How does an antibody hold a mostly helical surface that mixes acids, bases, amides and hydrophobic side chains? Burying a polar group costs it the water around it, so a binder must supply polar partners while also fitting the nonpolar patches between them. Here that surface belongs to a DUF1244 domain-containing protein from Erythrobacter, and the binder is an antibody Fv.

Target sequence, possibly a single domain of the protein: MDTNTDPLDQLPDAVAATAFRRLVRHLRHRHDAQNIDLMGLAGFCRNCLADWIVDGGFDGDKATAREVIHGMPQDEWKATRQTPATPEQLARMEASLARNAKE

Starting design: VH: EVQLVESGGGLVQPGGSLRLSCAASGFTYDMHSDHWVRQAPGKGLEWVASIIDKADVLSYADSVKGRFTISADTSKNTAYLQMNSLRAEDTAVYYCARVDYGSDRSLRYFDYWGQGTLVTVSS VL: DIQMTQSPSSLSASVGDRVTITCRASQSIDDLLAWYQQKPGKAPKLLIYSASNLQSGVPSRFSGSRSGTDFTLTISSLQPEDFATYYCQQSFTLPWTFGQGTKVEIK

Folding the sequences together gives this model.
């Protein structure tokens, strides 16, 4: 019974929301960890968080959700915060995503 | 049913521009890469560009860098190839292809191909 | 860039023959190689992935193998529908590159 007894599910919504907003702002600050780096490390990134708020009922399209998470339009984030992916970053991301698919 | 459908090919003069589209349908995973692969008449296959939109990764073959731009509109499940400063050697059938990251076996291999769209660059 | 060198560039064979096509990578690519079949006027079709794994729906007469940087596609008993051009493709690092192709003609 992983969902009915999970301590995470007992966390009050206001406490969870506060922690989530702090996570998102921290990720904006740490833009040296690019979306491909986060994917390679943990199998998710800022764009995944945007998808998850849409899944949770966010009243807007994916582009607007990405703006909420990044704190700016995504084209601006790509232009001002990102550098081109390296072969090593691509390899780490692909290995990480294979682990997501297996669950 | 999984489909990729290209459009936007045609005849254009050297120095001109075209935009190709690749509309995808029937895919259940949203983690994927979209690619353009071209084939000049009577020649082999050449990878041109790729996008991993969720990871903000774009890559280009040296032969097209600075002239072609790949992009995606995830709300339409569509990838685009904007081709500028076209040259005669860009004449080819352009295929779109997708690597679906939802299964281990499809991480780096083109499971899904569109029908191709012909681009002819000629005076 | 990783160069993929296929041989032969073309071949003719009879129905029932064993056909072998080779592909050599210019550097190590582990087993990250695919084989595609392309018939005239059609998009390529994936046959073999990860050097030796048969894609679903592909006849068992097709097989792939690896020895170091040399890769082999084998058709154990050639059929009339196997008239096509075959390409290898490495997916170890971008740019992903294809061999130049091998045209198989049935006598």
């Amino acid at each position: 019974m992983d969902t009915n007894t999970d301590p995470l599910d007992q966390l009050p919504d206001a406490v969870a929301a506060t922690a989530f907003r702090r996570l998102v702002r921290h990720l904006r600050h740490r833009h040296d960890a690019q979306n491909i780096d986060l994917m390679g490390l943990a199998g998710f990134c800022r764009n995944c968080l945007a998808d998850w708020i849409v899944d949770g009922g966010f009243d807007g399209d994916k582009a607007t959700a990405r703006e909420v998470i990044h704190g700016m339009p995504q084209d601006e984030w790509k232009a001002t915060r990102q550098t081109p992916a390296t072969p090593e970053q691509l390899a780490r991301m692909e290995a990480s995503l294979a682990r997501n698919a297996k669950e | 049913e999984v489909q990729l459908v290209e459009s936007g090919g045609g005849l254009v003069q050297p120095g001109g521009s075209l935009r190709l589209s690749c509309a995808a349908s029937g895919f259940t995973y949203d983690m994927h890469s979209d690619h353009w692969v071209r084939q000049a008449p009577g020649k082999g296959l050449e990878w041109v560009a790729s996008i991993i939109d969720k990871a903000d990764v774009l890559s280009y073959a040296d032969s097209v860098k600075g002239r072609f731009t790949i992009s995606a509109d995830t709300s339409k499940n569509t990838a685009y190839l904007q081709m500028n400063s076209l040259r005669a050697e860009d004449t080819a059938v352009y295929y779109c292809a997708r690597v679906d990251y939802g299964s281990d076996r499809s991480l780096r291999y083109f499971d899904y191909w569109g029908q191709g769209t012909l681009v002819t660059v000629s005076s | 860039d990783i160069q993929m060198t296929q041989s032969p560039s073309s071949l003719s064979a009879s129905v029932g023959d064993r056909v072998t096509i080779t592909c050599r990578a210019s550097q190590s690519i582990d087993d990250l190689l695919a084989w595609y079949q392309q018939k005239p006027g059609k998009a390529p079709k994936l046959l073999i992935y990860s050097a030796s794994n048969l894609q679903s729906g592909v006849p068992s007469r097709f097989s792939g193998s690896r020895s170091g940087t040399d890769f082999t596609l084998t058709i154990s008993s050639l059929q009339p529908e196997d008239f096509a051009t075959y390409y290898c493709q490495q997916s170890f690092t971008l740019p992903w590159t294809f061999g130049q192709g091998t045209k198989v003609e049935i006598k």

Every structure and binding effect described here is computed, and none is measured. Residues are numbered sequentially along each chain, without an antibody numbering scheme. Each mutant is compared with the parent, the best design up to that point.

## Mutant 1

What happens when heavy-chain K54Y and D56T are made together in CDR-H2?

Result: Predicted affinity falls sharply. In the parent, heavy-chain K54 forms a salt bridge with target D51, lies against target C48 and makes a backbone hydrogen bond to target N47. Heavy-chain D56 hydrogen-bonds to target N35, N47, Q74 and Q82. The mutant cannot be placed reliably on the target. Removing both charges probably dismantles this polar network, though the blame cannot be divided.

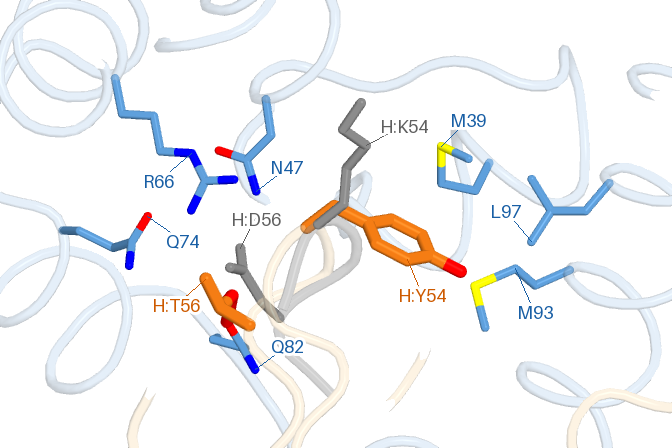
Heavy-chain K54Y and D56T with target N47, R66, Q74 and Q82; in the close-ups, old side chains are gray, new ones orange and target residues blue. In every panel, a dashed line is a polar contact in that particular model; some don't hold up in repeat predictions, and the text doesn't count them.

## Mutant 2

What does heavy-chain G102M do in CDR-H3?

Result: Predicted binding is essentially unchanged. The glycine only grazes target A101, and the methionine finds no lasting contact. A hydrophobic side chain presumably offers little without a surface to cover. The parent stays.

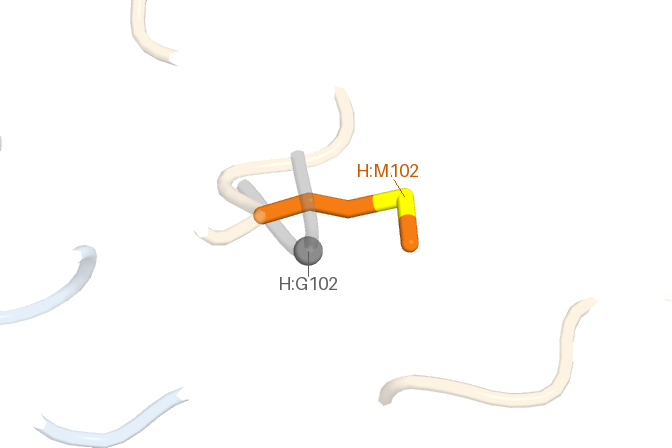
Heavy-chain G102M, with the old binder laid onto the new pose and no target residue near enough to draw.

## Mutant 3

How does heavy-chain M31K, in CDR-H1, fare alongside heavy-chain G102F?

Result: The pair is predicted to diminish binding. Heavy-chain M31 rests on target M39 and L97, a hydrophobic patch likely to suit lysine's charge poorly. The new ring at 102 could also interfere, and with no dependable model of the complex, the cause stays open.

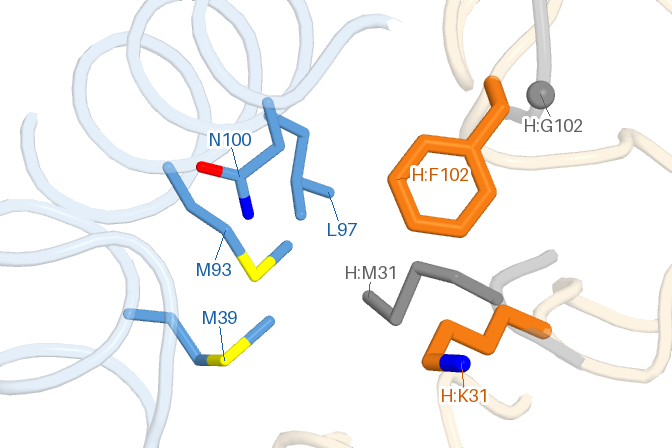
Heavy-chain M31K and G102F with target M39, M93, L97 and N100.

## Mutant 4

What if two aspartates become tyrosines, through heavy-chain D30Y and D53Y?

Result: This mutant is predicted to bind worse. Heavy-chain D30 sits near target D51, a like charge, while heavy-chain D53 forms salt bridges with target R66 and K78. Losing those bridges may outweigh any relief from repulsion, but the mutant's placement is too uncertain to tell.

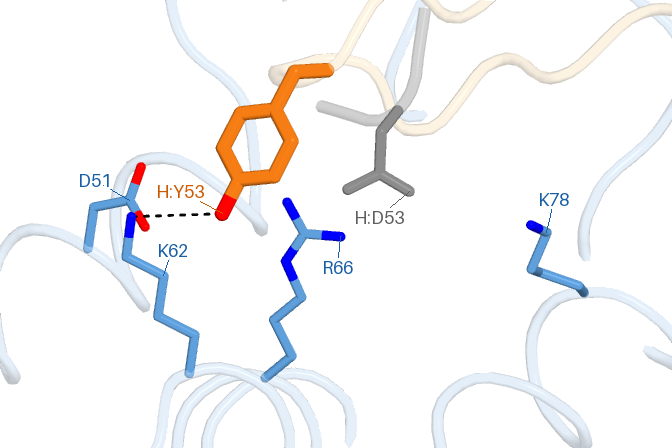
Heavy-chain D53Y with target D51, K62, R66 and K78.

## Mutant 5

What comes of removing one hydroxyl from CDR-H3 with heavy-chain Y101F?

Result: Predicted binding is improved, and this mutant becomes the parent. Both rings lie against target L97, a nonpolar neighbor that plausibly suits phenylalanine better.

The effects also reach further. Heavy-chain L58 now meets target K78, light-chain F92 meets target P87, and heavy-chain D30 is no longer close to target D51, although heavy-chain V57 loses target I36. Part of the gain may come from this slight reseating.

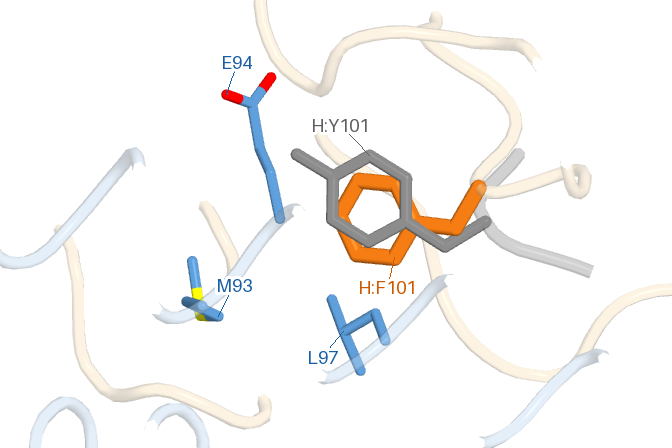
Heavy-chain Y101F with target M93, E94 and L97.

## Mutant 6

Does lengthening an acid by one carbon, with heavy-chain D53E, matter?

Result: Predicted affinity falls. Glutamate keeps the salt bridge to target R66, and heavy-chain D56 gains one to target K78. However, heavy-chain L58 and light-chain F92 lose their new contacts, and heavy-chain D30 returns to the vicinity of target D51. The longer side chain may preserve its charge pair at the expense of the overall fit.

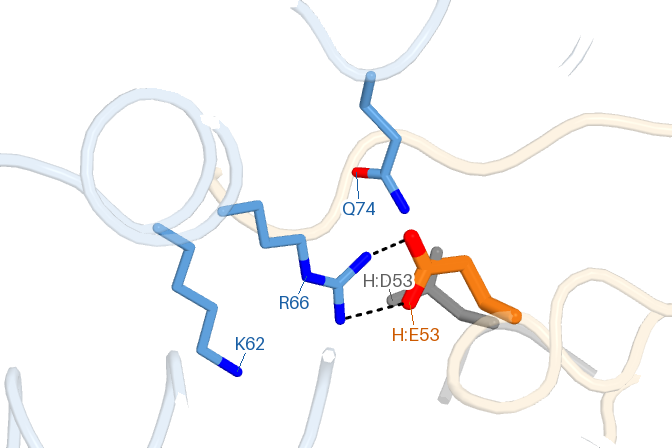
Heavy-chain D53E with target K62, R66 and Q74.

## Mutant 7

What follows when heavy-chain F101Y is combined with light-chain T93D in CDR-L3?

Result: The mutant scores below the parent in predicted binding. The restored tyrosine touches target M93 as well as L97, while light-chain D93 only brushes target P87, where threonine had packed. The contacts gained in mutant 5 disappear. Undoing that change could explain the loss, so this says little about aspartate alone.

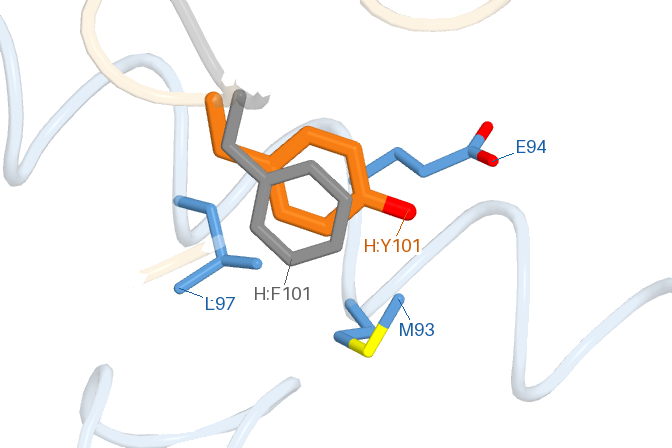
Heavy-chain F101Y with target M93, E94 and L97.

## Mutant 8

How does light-chain F92I, an aromatic-to-aliphatic swap in CDR-L3, turn out?

Result: It is predicted to diminish binding. Phenylalanine lies against target P87, whereas isoleucine holds no steady contact. Heavy-chain V57 picks up target I36 and L90, but heavy-chain L58 loses target K78. Aromatic faces pack well against proline rings, and the shorter, branched side chain probably cannot do the same job.

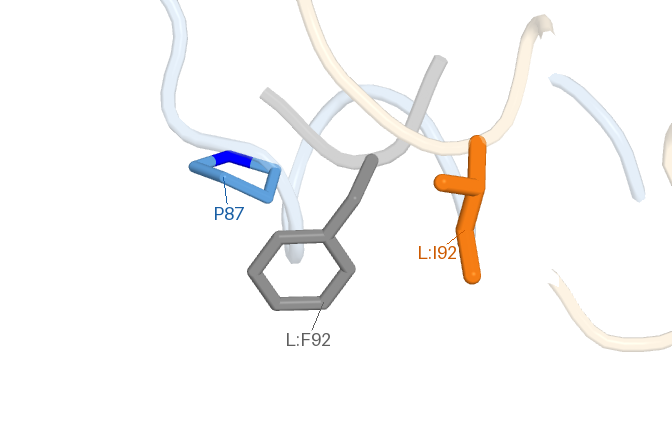
Light-chain F92I with target P87.

## Mutant 9

What is the effect of neutralizing two charges with heavy-chain D56N and R108A?

Result: Predicted binding is greatly reduced. Heavy-chain N56 still hydrogen-bonds to target N47 and Q74 and adds Q82, but loses target N35. In CDR-H3, heavy-chain R108 had a salt bridge with target E94, and alanine makes no lasting contact. The missing bridge is a likely contributor, though neither change is tested alone.

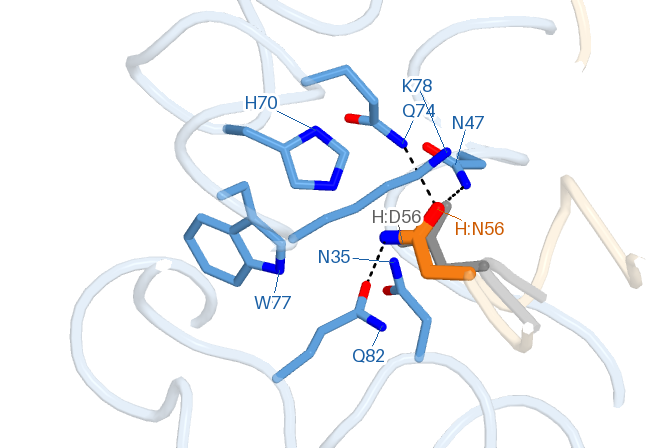
Heavy-chain D56N with target N35, N47, Q74, K78 and Q82.

## Mutant 10

What does a slightly larger side chain do in CDR-H2, with heavy-chain V57L?

Result: The mutant is predicted to bind worse. Valine touches target A85, and leucine reaches target I36 and L90 too. Yet heavy-chain L58 and light-chain F92 lose their partners, and heavy-chain D30 again approaches target D51. More local contact may come at the price of shifting the rest of the antibody.

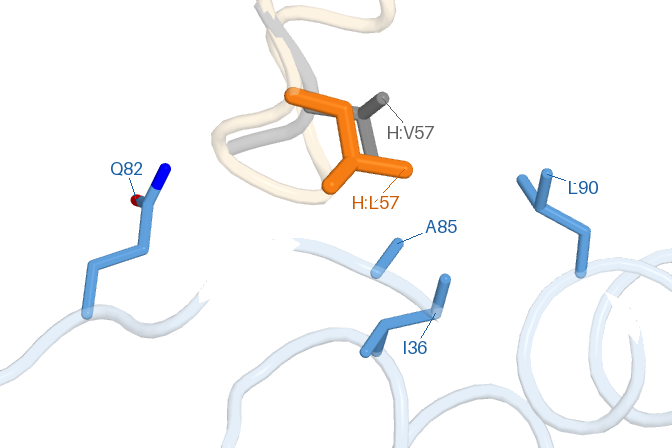
Heavy-chain V57L with target I36, Q82, A85 and L90.

## Mutant 11

How does the antibody respond to heavy-chain D56E and S106H?

Result: Predicted affinity drops steeply. Heavy-chain D56 fits among the target amides N35, N47 and Q74, and heavy-chain S106 in CDR-H3 hydrogen-bonds to target E94. Both replacements are larger, and hydrogen bonds are sensitive to distance, so either could spoil the geometry. No trustworthy binding arrangement emerges to check this.

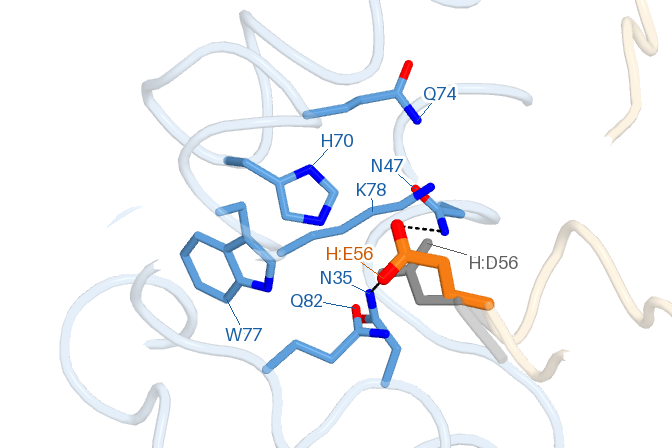
Heavy-chain D56E with target N35, N47, Q74, K78 and Q82.

## Mutant 12

What if heavy-chain D53I and L58I put two isoleucines in CDR-H2?

Result: Predicted binding is much reduced. Isoleucine cannot replace the salt bridge from heavy-chain D53 to target R66, and its branching near the backbone may alter how heavy-chain position 58 meets target K78. The mutant has no reliable placement, so both explanations remain tentative.

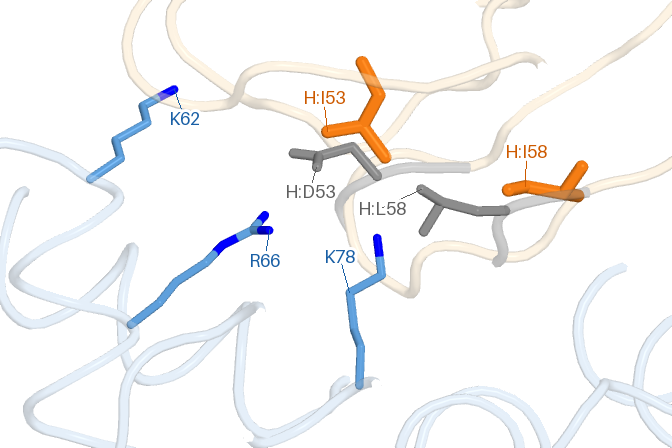
Heavy-chain D53I and L58I with target K62, R66 and K78.

## Mutant 13

Where do heavy-chain R108N and light-chain T93V lead?

Result: The mutant scores far below the parent in predicted binding. Asparagine lacks the reach and charge that heavy-chain R108 offers target E94. Valine keeps the shape of light-chain T93, which sits against target P87, but drops its hydroxyl. The modelled complex is uncertain, although the lost arginine is a suspect shared with mutant 9.

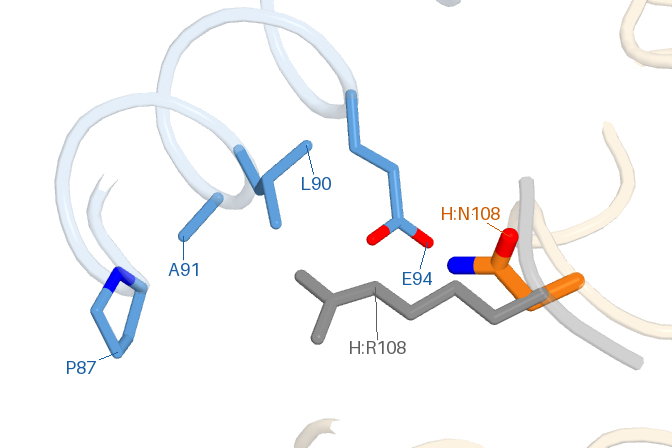
Heavy-chain R108N with target P87, L90, A91 and E94.

## Mutant 14

What happens when heavy-chain M31V is paired with light-chain T93D?

Result: The pair is predicted to boost binding, and both changes enter the parent. Heavy-chain V31 keeps target L97 but gives up target M39, which heavy-chain K54 now covers. Light-chain D93 packs against target P87, heavy-chain V57 regains target I36, and heavy-chain D56 recovers its backbone hydrogen bond to target Q82.

The smaller valine may let CDR-H2 settle closer, but neither change can claim the credit. T93D also appears in mutant 7, which shows how hard it is to judge a change from one pairing.

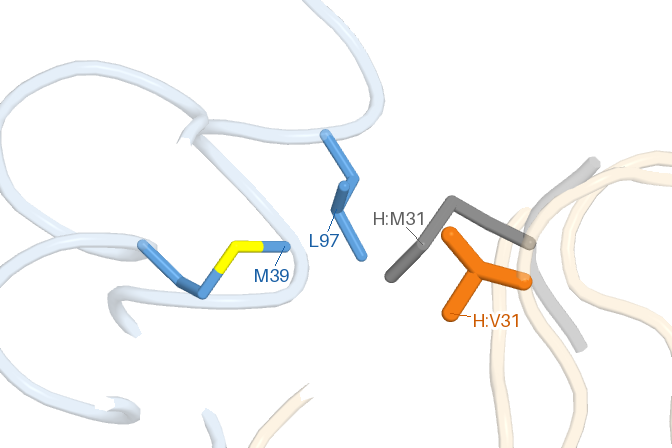
Heavy-chain M31V with target M39 and L97.

## Mutant 15

What do heavy-chain S103P, in CDR-H3, and light-chain F92Y do together?

Result: Predicted affinity rises, and both changes carry forward. Light-chain Y92 keeps an aromatic ring against target P87, and heavy-chain K54 adds packing against target N47. Neither serine nor proline at heavy-chain 103 holds a steady target contact. Proline might stiffen the loop, but the contacts do not clearly explain the gain.

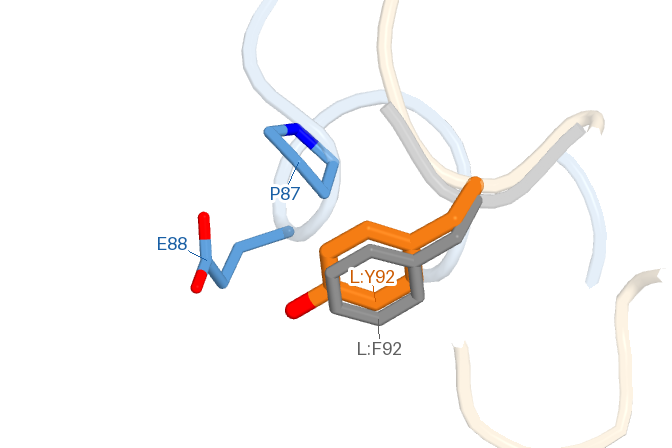
Light-chain F92Y with target P87 and E88.

## Mutant 16

How do two new tyrosines, heavy-chain R108Y and light-chain L94Y, perform?

Result: The pair is predicted to diminish binding severely, so the parent stays. Heavy-chain Y108 packs against target L90 and E94 and hydrogen-bonds to the L90 backbone. Light-chain Y94 also covers target L90, which leucine only skimmed. But the salt bridge to target E94 is gone, as is that residue's hydrogen bond with the heavy-chain L107 backbone. The added packing apparently cannot make up for these polar contacts.

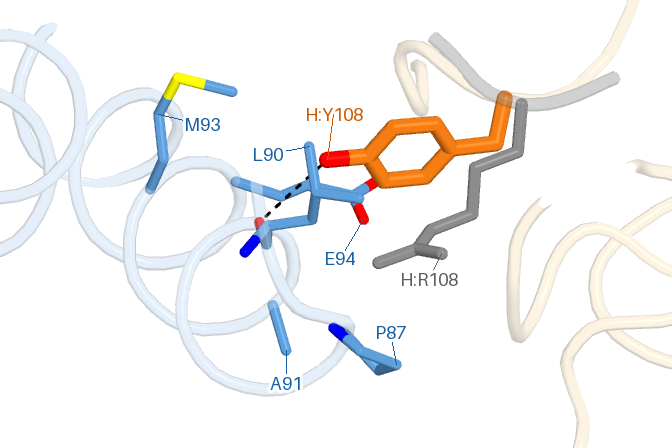
Heavy-chain R108Y with target P87, L90, M93 and E94.

## The final design

The best design is mutant 15, predicted to bind far better than the start. It carries heavy-chain M31V, Y101F and S103P with light-chain F92Y and T93D, and its interface is modelled with confidence.

Final sequence: VH: EVQLVESGGGLVQPGGSLRLSCAASGFTYDVHSDHWVRQAPGKGLEWVASIIDKADVLSYADSVKGRFTISADTSKNTAYLQMNSLRAEDTAVYYCARVDFGPDRSLRYFDYWGQGTLVTVSS VL: DIQMTQSPSSLSASVGDRVTITCRASQSIDDLLAWYQQKPGKAPKLLIYSASNLQSGVPSRFSGSRSGTDFTLTISSLQPEDFATYYCQQSYDLPWTFGQGTKVEIK

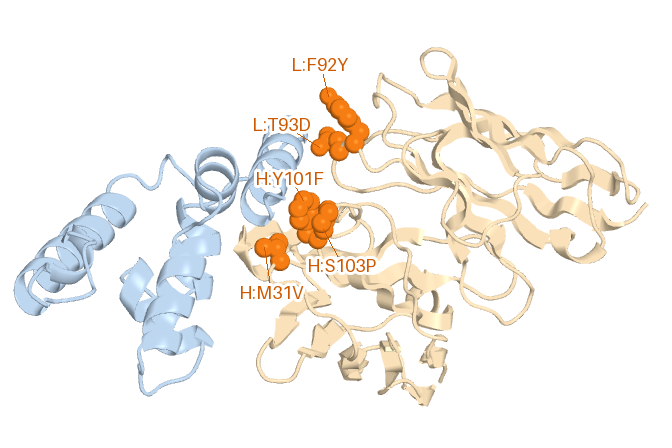
The final complex, with the target pale blue, the binder pale orange and side chains that differ from the start as orange spheres.

## What this target wants

The predictions favor two polar anchors. In CDR-H2, heavy-chain D53 pairs with target R66, K54 with target D51, and D56 with target N35 and N47. In CDR-H3, heavy-chain S106, the L107 backbone and R108 converge on target E94. Every mutant replacing heavy-chain D53, K54, D56 or R108 has lower predicted affinity, though only D53E is tested alone.

Around these anchors, the predictions favor well-fitted packing: heavy-chain F101 and a small nonpolar residue at heavy-chain 31 against target L97, heavy-chain V57 against target A85, heavy-chain L58 against target K78, and an aromatic ring at light-chain 92 against target P87.

They argue against lengthening the anchoring aspartates, trading salt bridges for hydrophobic contact, and adding bulk at heavy-chain 57. Heavy-chain D30 remains near the like charge of target D51, and whether removing it alone would help is untested.